User: Which surface of the target, a DUF2493 domain-containing protein from a marine sediment metagenome, does this antibody Fv cover?

Target: MKVIIAGSRQIMNYQLVSAVISNTLSKYNIQITEIVSGCAGGVDTLGEQWALEHGVKVEPFPALWDDITVPNALIRTNKFGKQYNARAGFQRNEKMAQYGDVLIAVWDGESRGTRDMIKAAKSKNLAVYVYNTSIGG

Starting design: VH: QVQLQQSGSELVRPGASVKLSCKASGYTYSIDLMHWVKQRPGQGLEWIGTIFLLFGTTYYDEKFKNKATLTVDTSSSTAFMQLSSLTSEDSAVYFCTRATWSPSRGLYFDYWGQGTLVTVSA VL: QAVVTQESALTTSPGETVTLTCRSSTGAITKNNYVNWVQEKPDHFFTGLIGDITNRLPGVPARFSGSLIGHKAALTITGAQTEDESVYFCALWLKRVQVFGGGTKLTVL

Structure prediction before any mutation:
């Protein structure tokens, strides 16, 4: 199965994220073939480290913030005057939900990017496992 | 580009401890590993351990888990290896080497330190 | 503990093609081992040559190439030069363990 690892950018605890991934795979008998990563900081990067340590392939889905030519881009200008696609993260999450089979999310309960990833995965009928760190783990 | 500068040679007595440093200049990526490697004369390379620079995760070869302690100070971009309870068997040249990993590039040993000679003498 | 085995010594001549090999005691070498090749020149001067099995690091001459051949990793020098006389190490990532081969001394006569 292709497993999406997503979560809050502020979560930097590898021991926690590693345990969540390994325990979820074992508990639900998920035969992982690859990690699907949004290439963001925090949980995404910790999932990539887990893959490196366990010999699992990573399929990267970076958000293309600077590509304002994609269909349905929402063009905005940052405080330095540079244009960007404000929907790049959401569009990347949609592509990941189309590609993957399972979502494991480690979420602070507040991150909008993680909320969107959960919503996209549910809309594609993926198996979704959410671990909310704000309620003790 | 990144360069690794190691601390100078050490002459120490048995039973002492020594702390070696490896300073990096210039960083650009998210998953960086610092490996520490031992080389005795006429011998190959012997892996001591690895520290993941961003998260501080450490792994050691079994032979070194009670000998070496790896740390990093991110504010100074400096990795450290402390060797404790030194014996003549610890006399060697010690290298730090950085590896970087990404899903698109894989794993690369992009820089090597110049080595630090440790001599343990009664 | 995993053992990575290389030829102890090889001899070649300028202009010849030579292949160094690297074998793991744990089984066939795969892409997940992220094979690297490192050159040691006199006075402990180490430089990276090949990363991720096949990719030359910046500044490495095109005569160096890396591959997987059967269960082994290989470093091929096409058109060896006298300055290629060195010790060459392979390095394998085995999940949480970094393993070095014993090194191959290449002599170019």
């Amino acid at each position: 199965m292709k497993v999406i690892i997503a979560g809050s950018r502020q979560i930097m605890n590898y021991q926690l994220v590693s345990a969540v991934i390994s325990n979820t795979l074992s508990k639900y008998n998920i035969q992982i073939t690859e990690i699907v990563s949004g290439c963001a900081g925090g949980v995404d990067t910790l999932g990539e480290q887990w893959a490196l340590e366990h010999g699992v392939k990573v399929e990267p889905f970076p958000a293309l913030w600077d590509d304002i030519t994609v269909p349905n881009a929402l063009i905005r200008t940052n405080k330095f005057g540079k244009q960007y696609n404000a929907r790049a993260g959401f569009q990347r999450n949609e592509k990941m939900a189309q590609y993957g089979d399972v979502l494991i999310a480690v979420w602070d309960g507040e991150s909008r990017g993680t909320r969107d990833m959960i919503k996209a995965a549910k809309s594609k009928n993926l198996a979704v496992y959410v671990y909310n760190t704000s309620i003790g783990g | 580009q990144v360069q690794l500068q190691q601390s100078g040679s050490e002459l120490v007595r048995p039973g002492a401890s020594v702390k070696l440093s490896c300073k990096a200049s210039g960083y650009t990526y998210s998953i960086d590993l610092m490996h520490w490697v031992k080389q005795r004369p006429g011998q190959g390379l012997e892996w001591i351990g690895t520290i993941f620079l961003l998260f501080g995760t450490t792994y050691y070869d079994e032979k070194f888990k009670n000998k070496a302690t790896l740390t990093v100070d991110t504010s100074s971009s400096t990795a450290f290896m402390q060797l404790s309870s030194l014996t003549s068997e610890d006399s060697a040249v010690y290298f730090c080497t950085r590896a970087t990993w990404s899903p698109s590039r894989g794993l690369y040993f992009d820089y090597w330190g110049q080595g630090t000679l440790v001599t343990v003498s009664a | 503990q995993a053992v990575v085995t290389q030829e102890s010594a090889l001899t070649t001549s300028p202009g010849e093609t030579v292949t160094l090999t690297c074998r793991s005691s744990t089984g066939a070498i795969t892409k997940n081992n992220y094979v690297n090749w490192v050159q040691e020149k006199p006075d402990h001067f180490f430089t990276g040559l090949i990363g991720d099995i096949t990719n030359r690091l910046p500044g490495v001459p095109a005569r160096f190439s890396g591959s997987l051949i059967g269960h082994k990793a290989a470093l091929t020098i096409t058109g060896a030069q006298t300055e290629d006389e060195s010790v060459y190490f392979c390095a394998l990532w085995l999940k949480r363990v970094q393993v070095f081969g014993g090194g191959t001394k290449l002599t170019v006569l």

Model: Mostly a helix face bearing T45, E48, Q49, L52, E53 and H54, along with the following loop at G55, the strand at V58 and P60, and nearby M12. Numbering is sequential along each chain. All structures and outcomes here come from computer prediction, not measurement.

User: Heavy-chain F55 rests on target M12, T45 and L46, and light-chain R96 on E53. Verdict on F55→M with R96→D?

Model: Strongly detrimental, by prediction, so the starting design stays. No reliable pose emerges. Losing the ring or putting an acid beside E53 could be responsible.

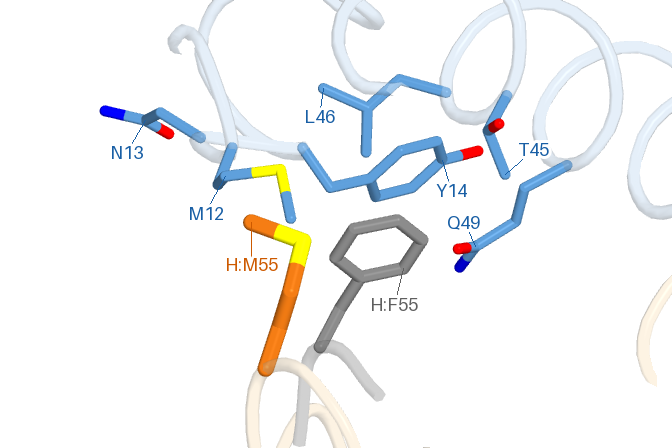
Heavy-chain F55→M laid onto the earlier pose near M12, T45 and L46, with the old side chain gray, the new one orange and target residues blue. Dashes in these pictures mark polar contacts in a single prediction; some don't hold up in repeat predictions, and the text doesn't count them.

User: Heavy-chain F52 touches target Q49, L52 and E53, heavy-chain P103 touches V58 and P60, and light-chain K95 touches E53 and H54. True or false: heavy-chain F52→S, F55→S and P103→F with light-chain K95→R would outperform the starting design.

Model: False, it is predicted to underperform badly and is dropped. Its placement is uncertain. Stripping both rings from CDR-H2 may remove too much packing, though no mutation is isolated.

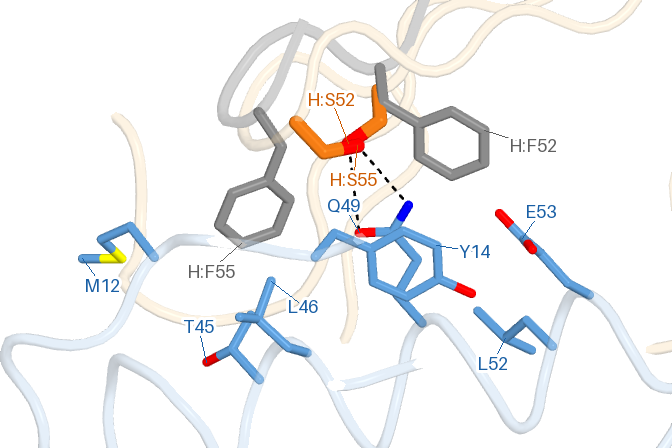
Heavy-chain F52→S and F55→S beside target M12, Q49, L52 and E53.

User: Heavy-chain W101 lies against target E48, L52 and V58, while heavy-chain F109 has no lasting target contact. What's the verdict on W101→Y with F109→L?

Model: Favourable: predicted binding improves, making this the best design so far. Y101 keeps only L52, and L109 stays off the target. The smaller ring may seat CDR-H3 more comfortably, or L109 may help indirectly.

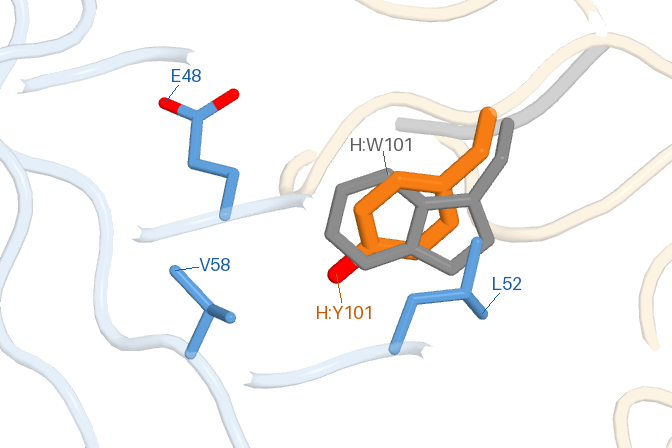
Heavy-chain W101→Y beside target E48, L52 and V58.

User: Heavy-chain S30 has no stable contact, I31 meets target T45, E48 and Q49, and P103 now also reaches E48. Light-chain Y34 touches L52. Judge heavy-chain S30→G, I31→L and P103→L with light-chain Y34→N: does binding drop?

Model: Yes, predicted binding drops steeply, and the mutant is discarded. With no dependable pose, I can only suspect the combined disruption of packing against helix and strand.

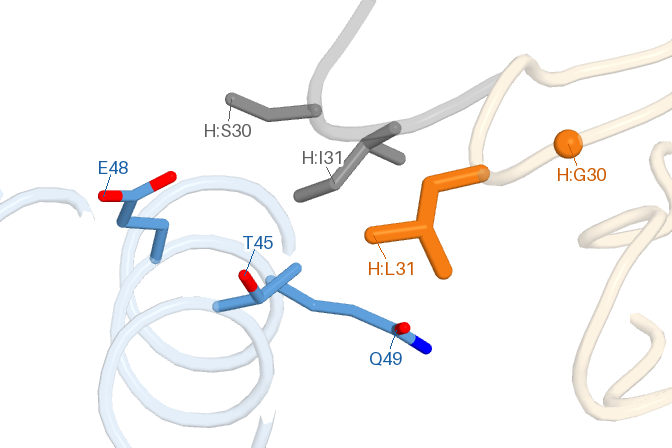
Heavy-chain I31→L and S30→G laid onto the earlier pose near target T45, E48 and Q49.

User: Heavy-chain Y101 covers target L52, and P103 covers E48, V58 and P60. True or false: compared with the best design so far, Y101→H with P103→V changes binding very little.

Model: False; predicted binding deteriorates sharply, so neither is kept. The complex cannot be modelled convincingly. Histidine is less hydrophobic and valine lacks proline's backbone constraint, so either could unsettle CDR-H3.

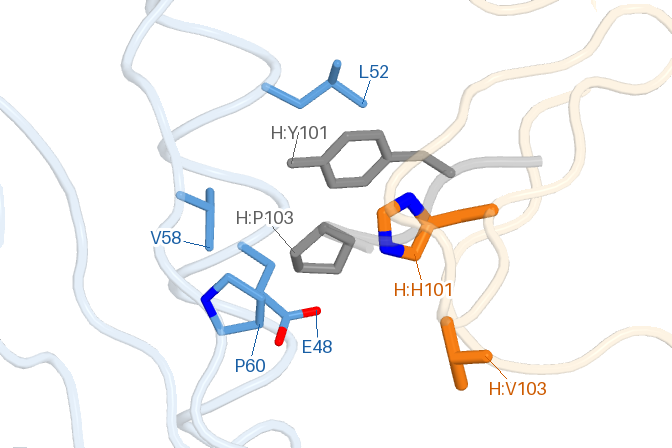
Heavy-chain Y101→H and P103→V laid onto the earlier pose near target E48, L52, V58 and P60.

User: Light-chain Y34 and W93 both touch target L52, and W93 hydrogen-bonds to its backbone. Verdict on light-chain Y34→F, W93→I and R96→L, the last beside E53, plus heavy-chain F55→Y beside M12, T45 and L46?

Model: Highly detrimental in the prediction, and not carried forward. The pose is unresolved. Isoleucine cannot donate tryptophan's side-chain hydrogen bond, which is one possible cause among several.

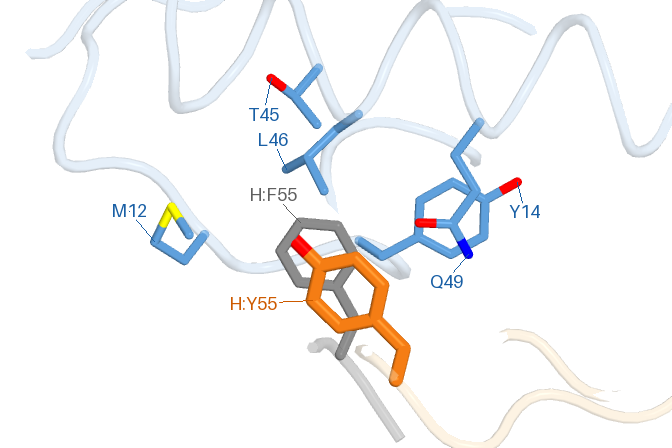
Heavy-chain F55→Y beside target M12, Y14, T45, L46 and Q49.

User: Heavy-chain I31 sits against target T45, E48 and Q49. True or false: I31→T alone would outperform the best design so far.

Model: False, it is expected to fall far short, so I31 stays. Threonine only grazes T45 and E48. Both side chains are beta-branched, which suggests that isoleucine's extra reach and nonpolar surface matter against this helix.

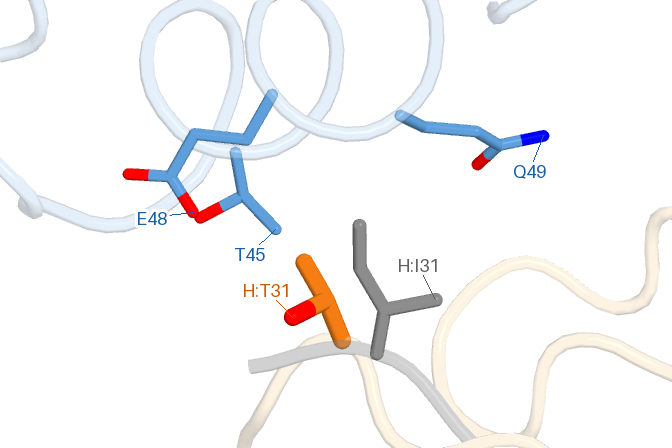
Heavy-chain I31→T beside target T45, E48 and Q49.

User: What's the verdict on heavy-chain F55→T alone, replacing the ring against target M12, T45 and L46?

Model: Favourable, with stronger predicted binding, and it becomes the best design so far. T55 nestles against Y14 and Q49 and hydrogen-bonds to Q49, while heavy-chain L54 takes over M12. A small side chain with a hydroxyl apparently suits the glutamine and leaves room for its neighbour.

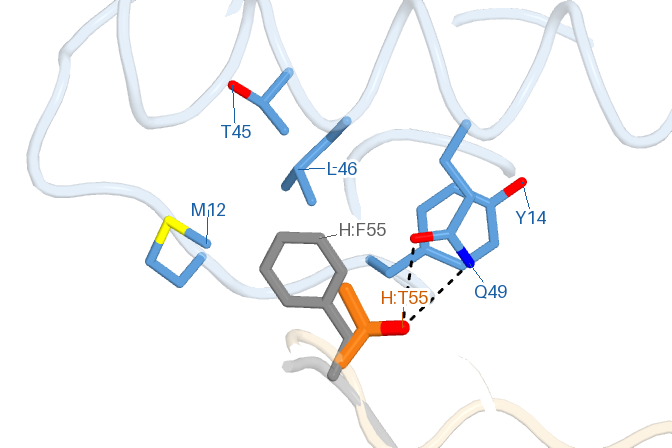
Heavy-chain F55→T beside target M12, Y14, T45, L46 and Q49.

User: Heavy-chain Y101 still rests on target L52. Judge Y101→M: does binding drop?

Model: Yes, it drops in the model, so tyrosine stays. M101 turns to V58 and P60. Heavy-chain L54, P103 and L107 pick up T45, P62 and L52 respectively, but I31 loses T45, F52 loses E53 and T55 loses Y14. The flexible chain seems to trade away part of the established fit.

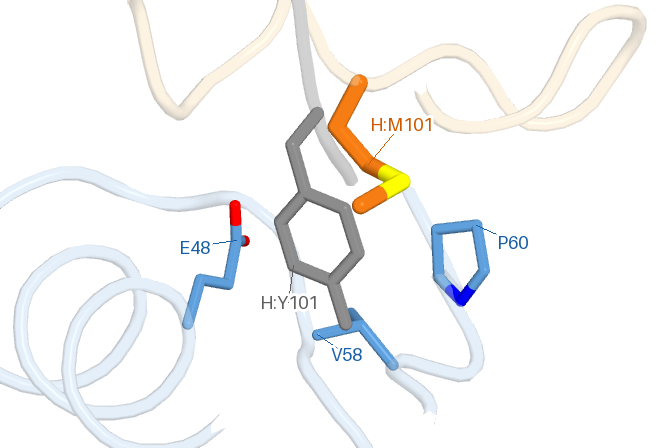
Heavy-chain Y101→M, with the old binder laid onto the new pose, near target E48, V58 and P60.

User: Heavy-chain Y101 and light-chain Y34 share target L52, light-chain K95 touches H54, and heavy-chain S30 has no regular partner. True or false: heavy-chain S30→G and Y101→S with light-chain Y34→H and K95→I changes binding very little.

Model: False; computed binding deteriorates greatly, and all are rejected. S101 leaves the target, H34 merely brushes L52, and heavy-chain L33 loses it. I95 touches H54 and G55, and heavy-chain R105 gains a salt bridge to E48, but these probably cannot offset uncovering the leucine and loosening other helix contacts.

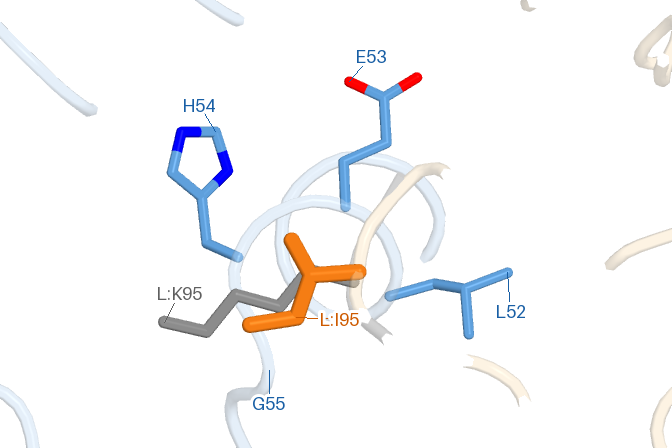
Light-chain K95→I beside target L52, E53, H54 and G55.

User: Heavy-chain T100 makes no steady contact, and S104 skims target P60. Verdict on T100→S with S104→T?

Model: Neutral by prediction, so the best design so far stands. S100 stays clear of the target. T104 settles onto P60, plausibly through its added methyl, without evident benefit.

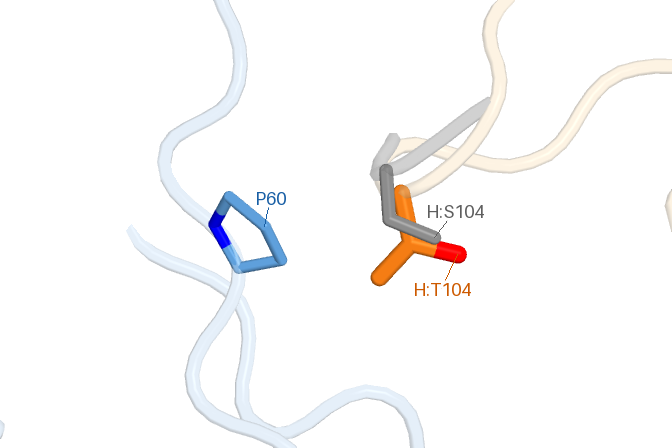
Heavy-chain S104→T beside target P60.

User: Heavy-chain S30 lacks a partner, and light-chain Y34 lies on target L52. True or false: S30→T with Y34→W would outperform the best design so far.

Model: False, the two are predicted to roughly tie, and neither mutation is adopted. T30 adds no contact, while W34 keeps L52 and extends to G55 and K57. Preserving cover over the leucine may matter more than widening the footprint.

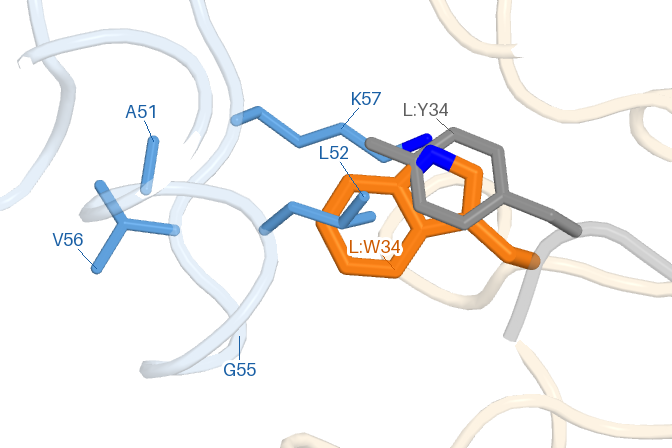
Light-chain Y34→W beside target L52, G55 and K57.

User: Heavy-chain T55 touches target Y14 and hydrogen-bonds to Q49, while Y108 has no persistent contact. What's the verdict on T55→F with Y108→L?

Model: Unfavourable, with much weaker predicted binding, so both are left behind. F55 returns to M12 and L46 without the Q49 bond. Heavy-chain L54 loses M12, heavy-chain L33 loses L52, and light-chain R96 loses a hydrogen bond to H54. This fits the earlier preference for threonine, though L108, still off the target, may contribute indirectly.

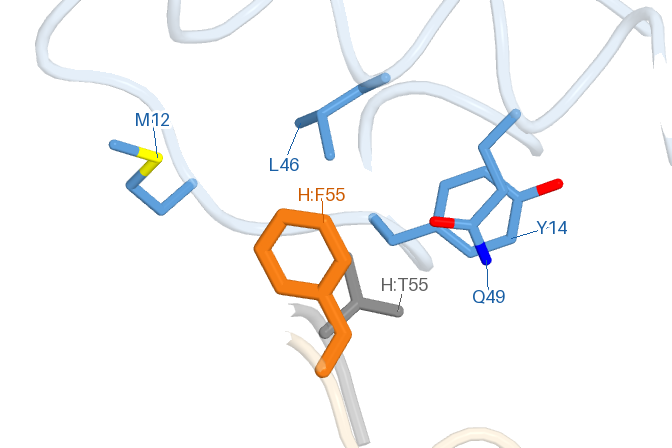
Heavy-chain T55→F beside target M12, Y14, L46 and Q49.

User: Heavy-chain Y29 has no consistent target contact. Judge Y29→D: does binding drop?

Model: No, it holds about steady in the prediction, and Y29 is retained. Aspartate also stays away from the target, probably explaining why such a different side chain is tolerated.

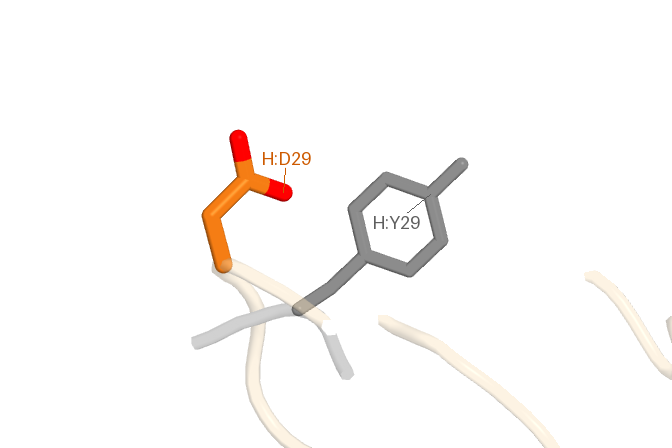
Heavy-chain Y29→D, with no target residue close enough to draw.

User: Heavy-chain I31 meets target T45, E48 and Q49, L54 meets M12, and P103 meets E48, V58 and P60. Light-chain N32 hydrogen-bonds to G55's backbone. True or false: heavy-chain I31→N, L54→N and P103→E with light-chain N32→I changes binding very little.

Model: False; expected binding deteriorates severely, and the mutant is set aside. The pose shifts: N31 and N54 disengage, E103 moves to W65, I32 lands on T45 and Q49, and heavy-chain Y101 leaves L52. An R105–E48 salt bridge reappears without rescuing it. Making several nonpolar contacts polar likely helps dislodge the antibody.

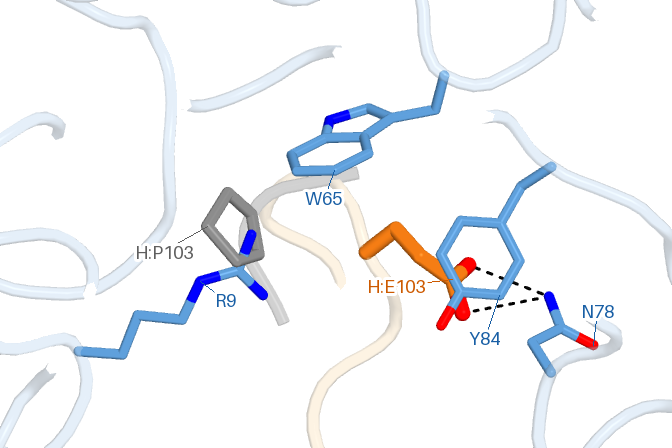
Heavy-chain P103→E, with the old binder laid onto the new pose, near target R9, W65, N78 and Y84.

User: Heavy-chain T58, A99 and S102 have no steady target partners, whereas light-chain R96 touches E53 and hydrogen-bonds to H54. Verdict on T58→I, A99→S and S102→T with R96→G?

Model: Beneficial by prediction, giving a new best design so far. The mutated heavy-chain residues remain off the target, G96 scarcely reaches E53, and heavy-chain L33 loses L52. The contacts don't explain the gain; altered loop shape is a possibility.

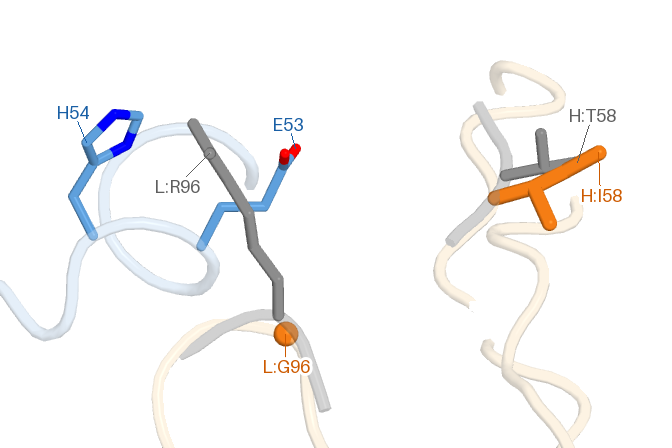
Light-chain R96→G and heavy-chain T58→I, shown with target E53 and H54.

User: Heavy-chain Y59 leans on target E53 and hydrogen-bonds to it, and Y101 covers L52. True or false: Y59→E with Y101→W would outperform the best design so far.

Model: False, it is modelled as far weaker and is not kept. The pose shifts, and E59 puts negative charge beside E53. W101 again spans E48, L52 and V58, but heavy-chain P103 loses E48 and light-chain K95 loses G55. Repulsion is a likely culprit, though tryptophan may share the blame.

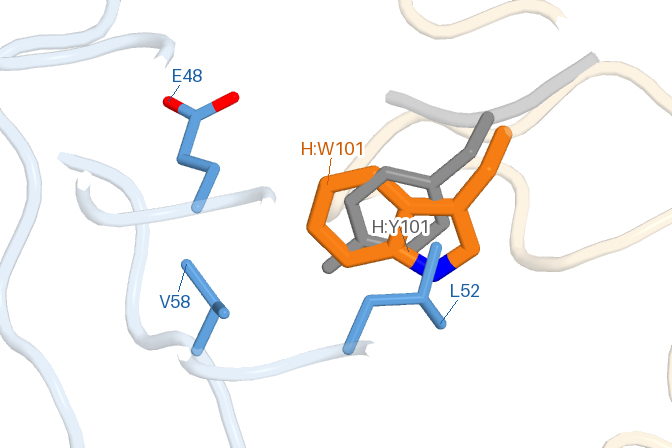
Heavy-chain Y101→W beside target E48, L52 and V58.

User: Which design comes out best overall?

Model: The one carrying heavy-chain F55→T, T58→I, A99→S, W101→Y, S102→T and F109→L with light-chain R96→G. It is predicted to bind far better than the start, with a confidently modelled interface.

Final design: VH: QVQLQQSGSELVRPGASVKLSCKASGYTYSIDLMHWVKQRPGQGLEWIGTIFLLTGTIYYDEKFKNKATLTVDTSSSTAFMQLSSLTSEDSAVYFCTRSTYTPSRGLYLDYWGQGTLVTVSA VL: QAVVTQESALTTSPGETVTLTCRSSTGAITKNNYVNWVQEKPDHFFTGLIGDITNRLPGVPARFSGSLIGHKAALTITGAQTEDESVYFCALWLKGVQVFGGGTKLTVL

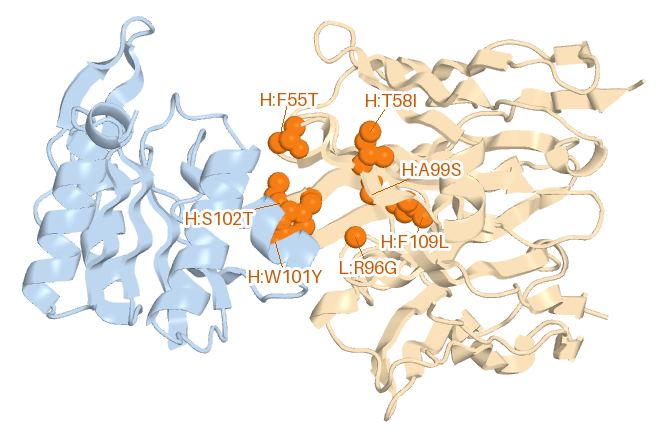
The whole final complex, with the target pale blue, the binder pale orange and side chains that differ from the start as orange spheres.

User: What does this target want from a binder?

Model: The predictions favour aromatic cover over target L52, supplied by heavy-chain Y101 and light-chain Y34 and W93, with tryptophan apparently tolerated at light-chain 34. They favour hydrophobic heavy-chain I31 against T45, E48 and Q49, and small, hydrogen-bonding heavy-chain T55 at Q49, with neighbouring L54 on M12.

The best model also has heavy-chain F52 on Q49 and E53, P103 on E48, V58 and P60, and hydrogen bonds from T57 to Q49 and Y59 to E53. Light-chain N32 and W93 bond to the backbone of G55 and L52, while K95 rests on H54 and G55. None of these is mutated alone, so their individual worth is less certain.

The predictions argue against threonine at heavy-chain 31, methionine at 101, phenylalanine at 55 and, more tentatively, acids near target E53. Extra contacts at the rim bring no predicted gain here, least of all when the helix contacts loosen.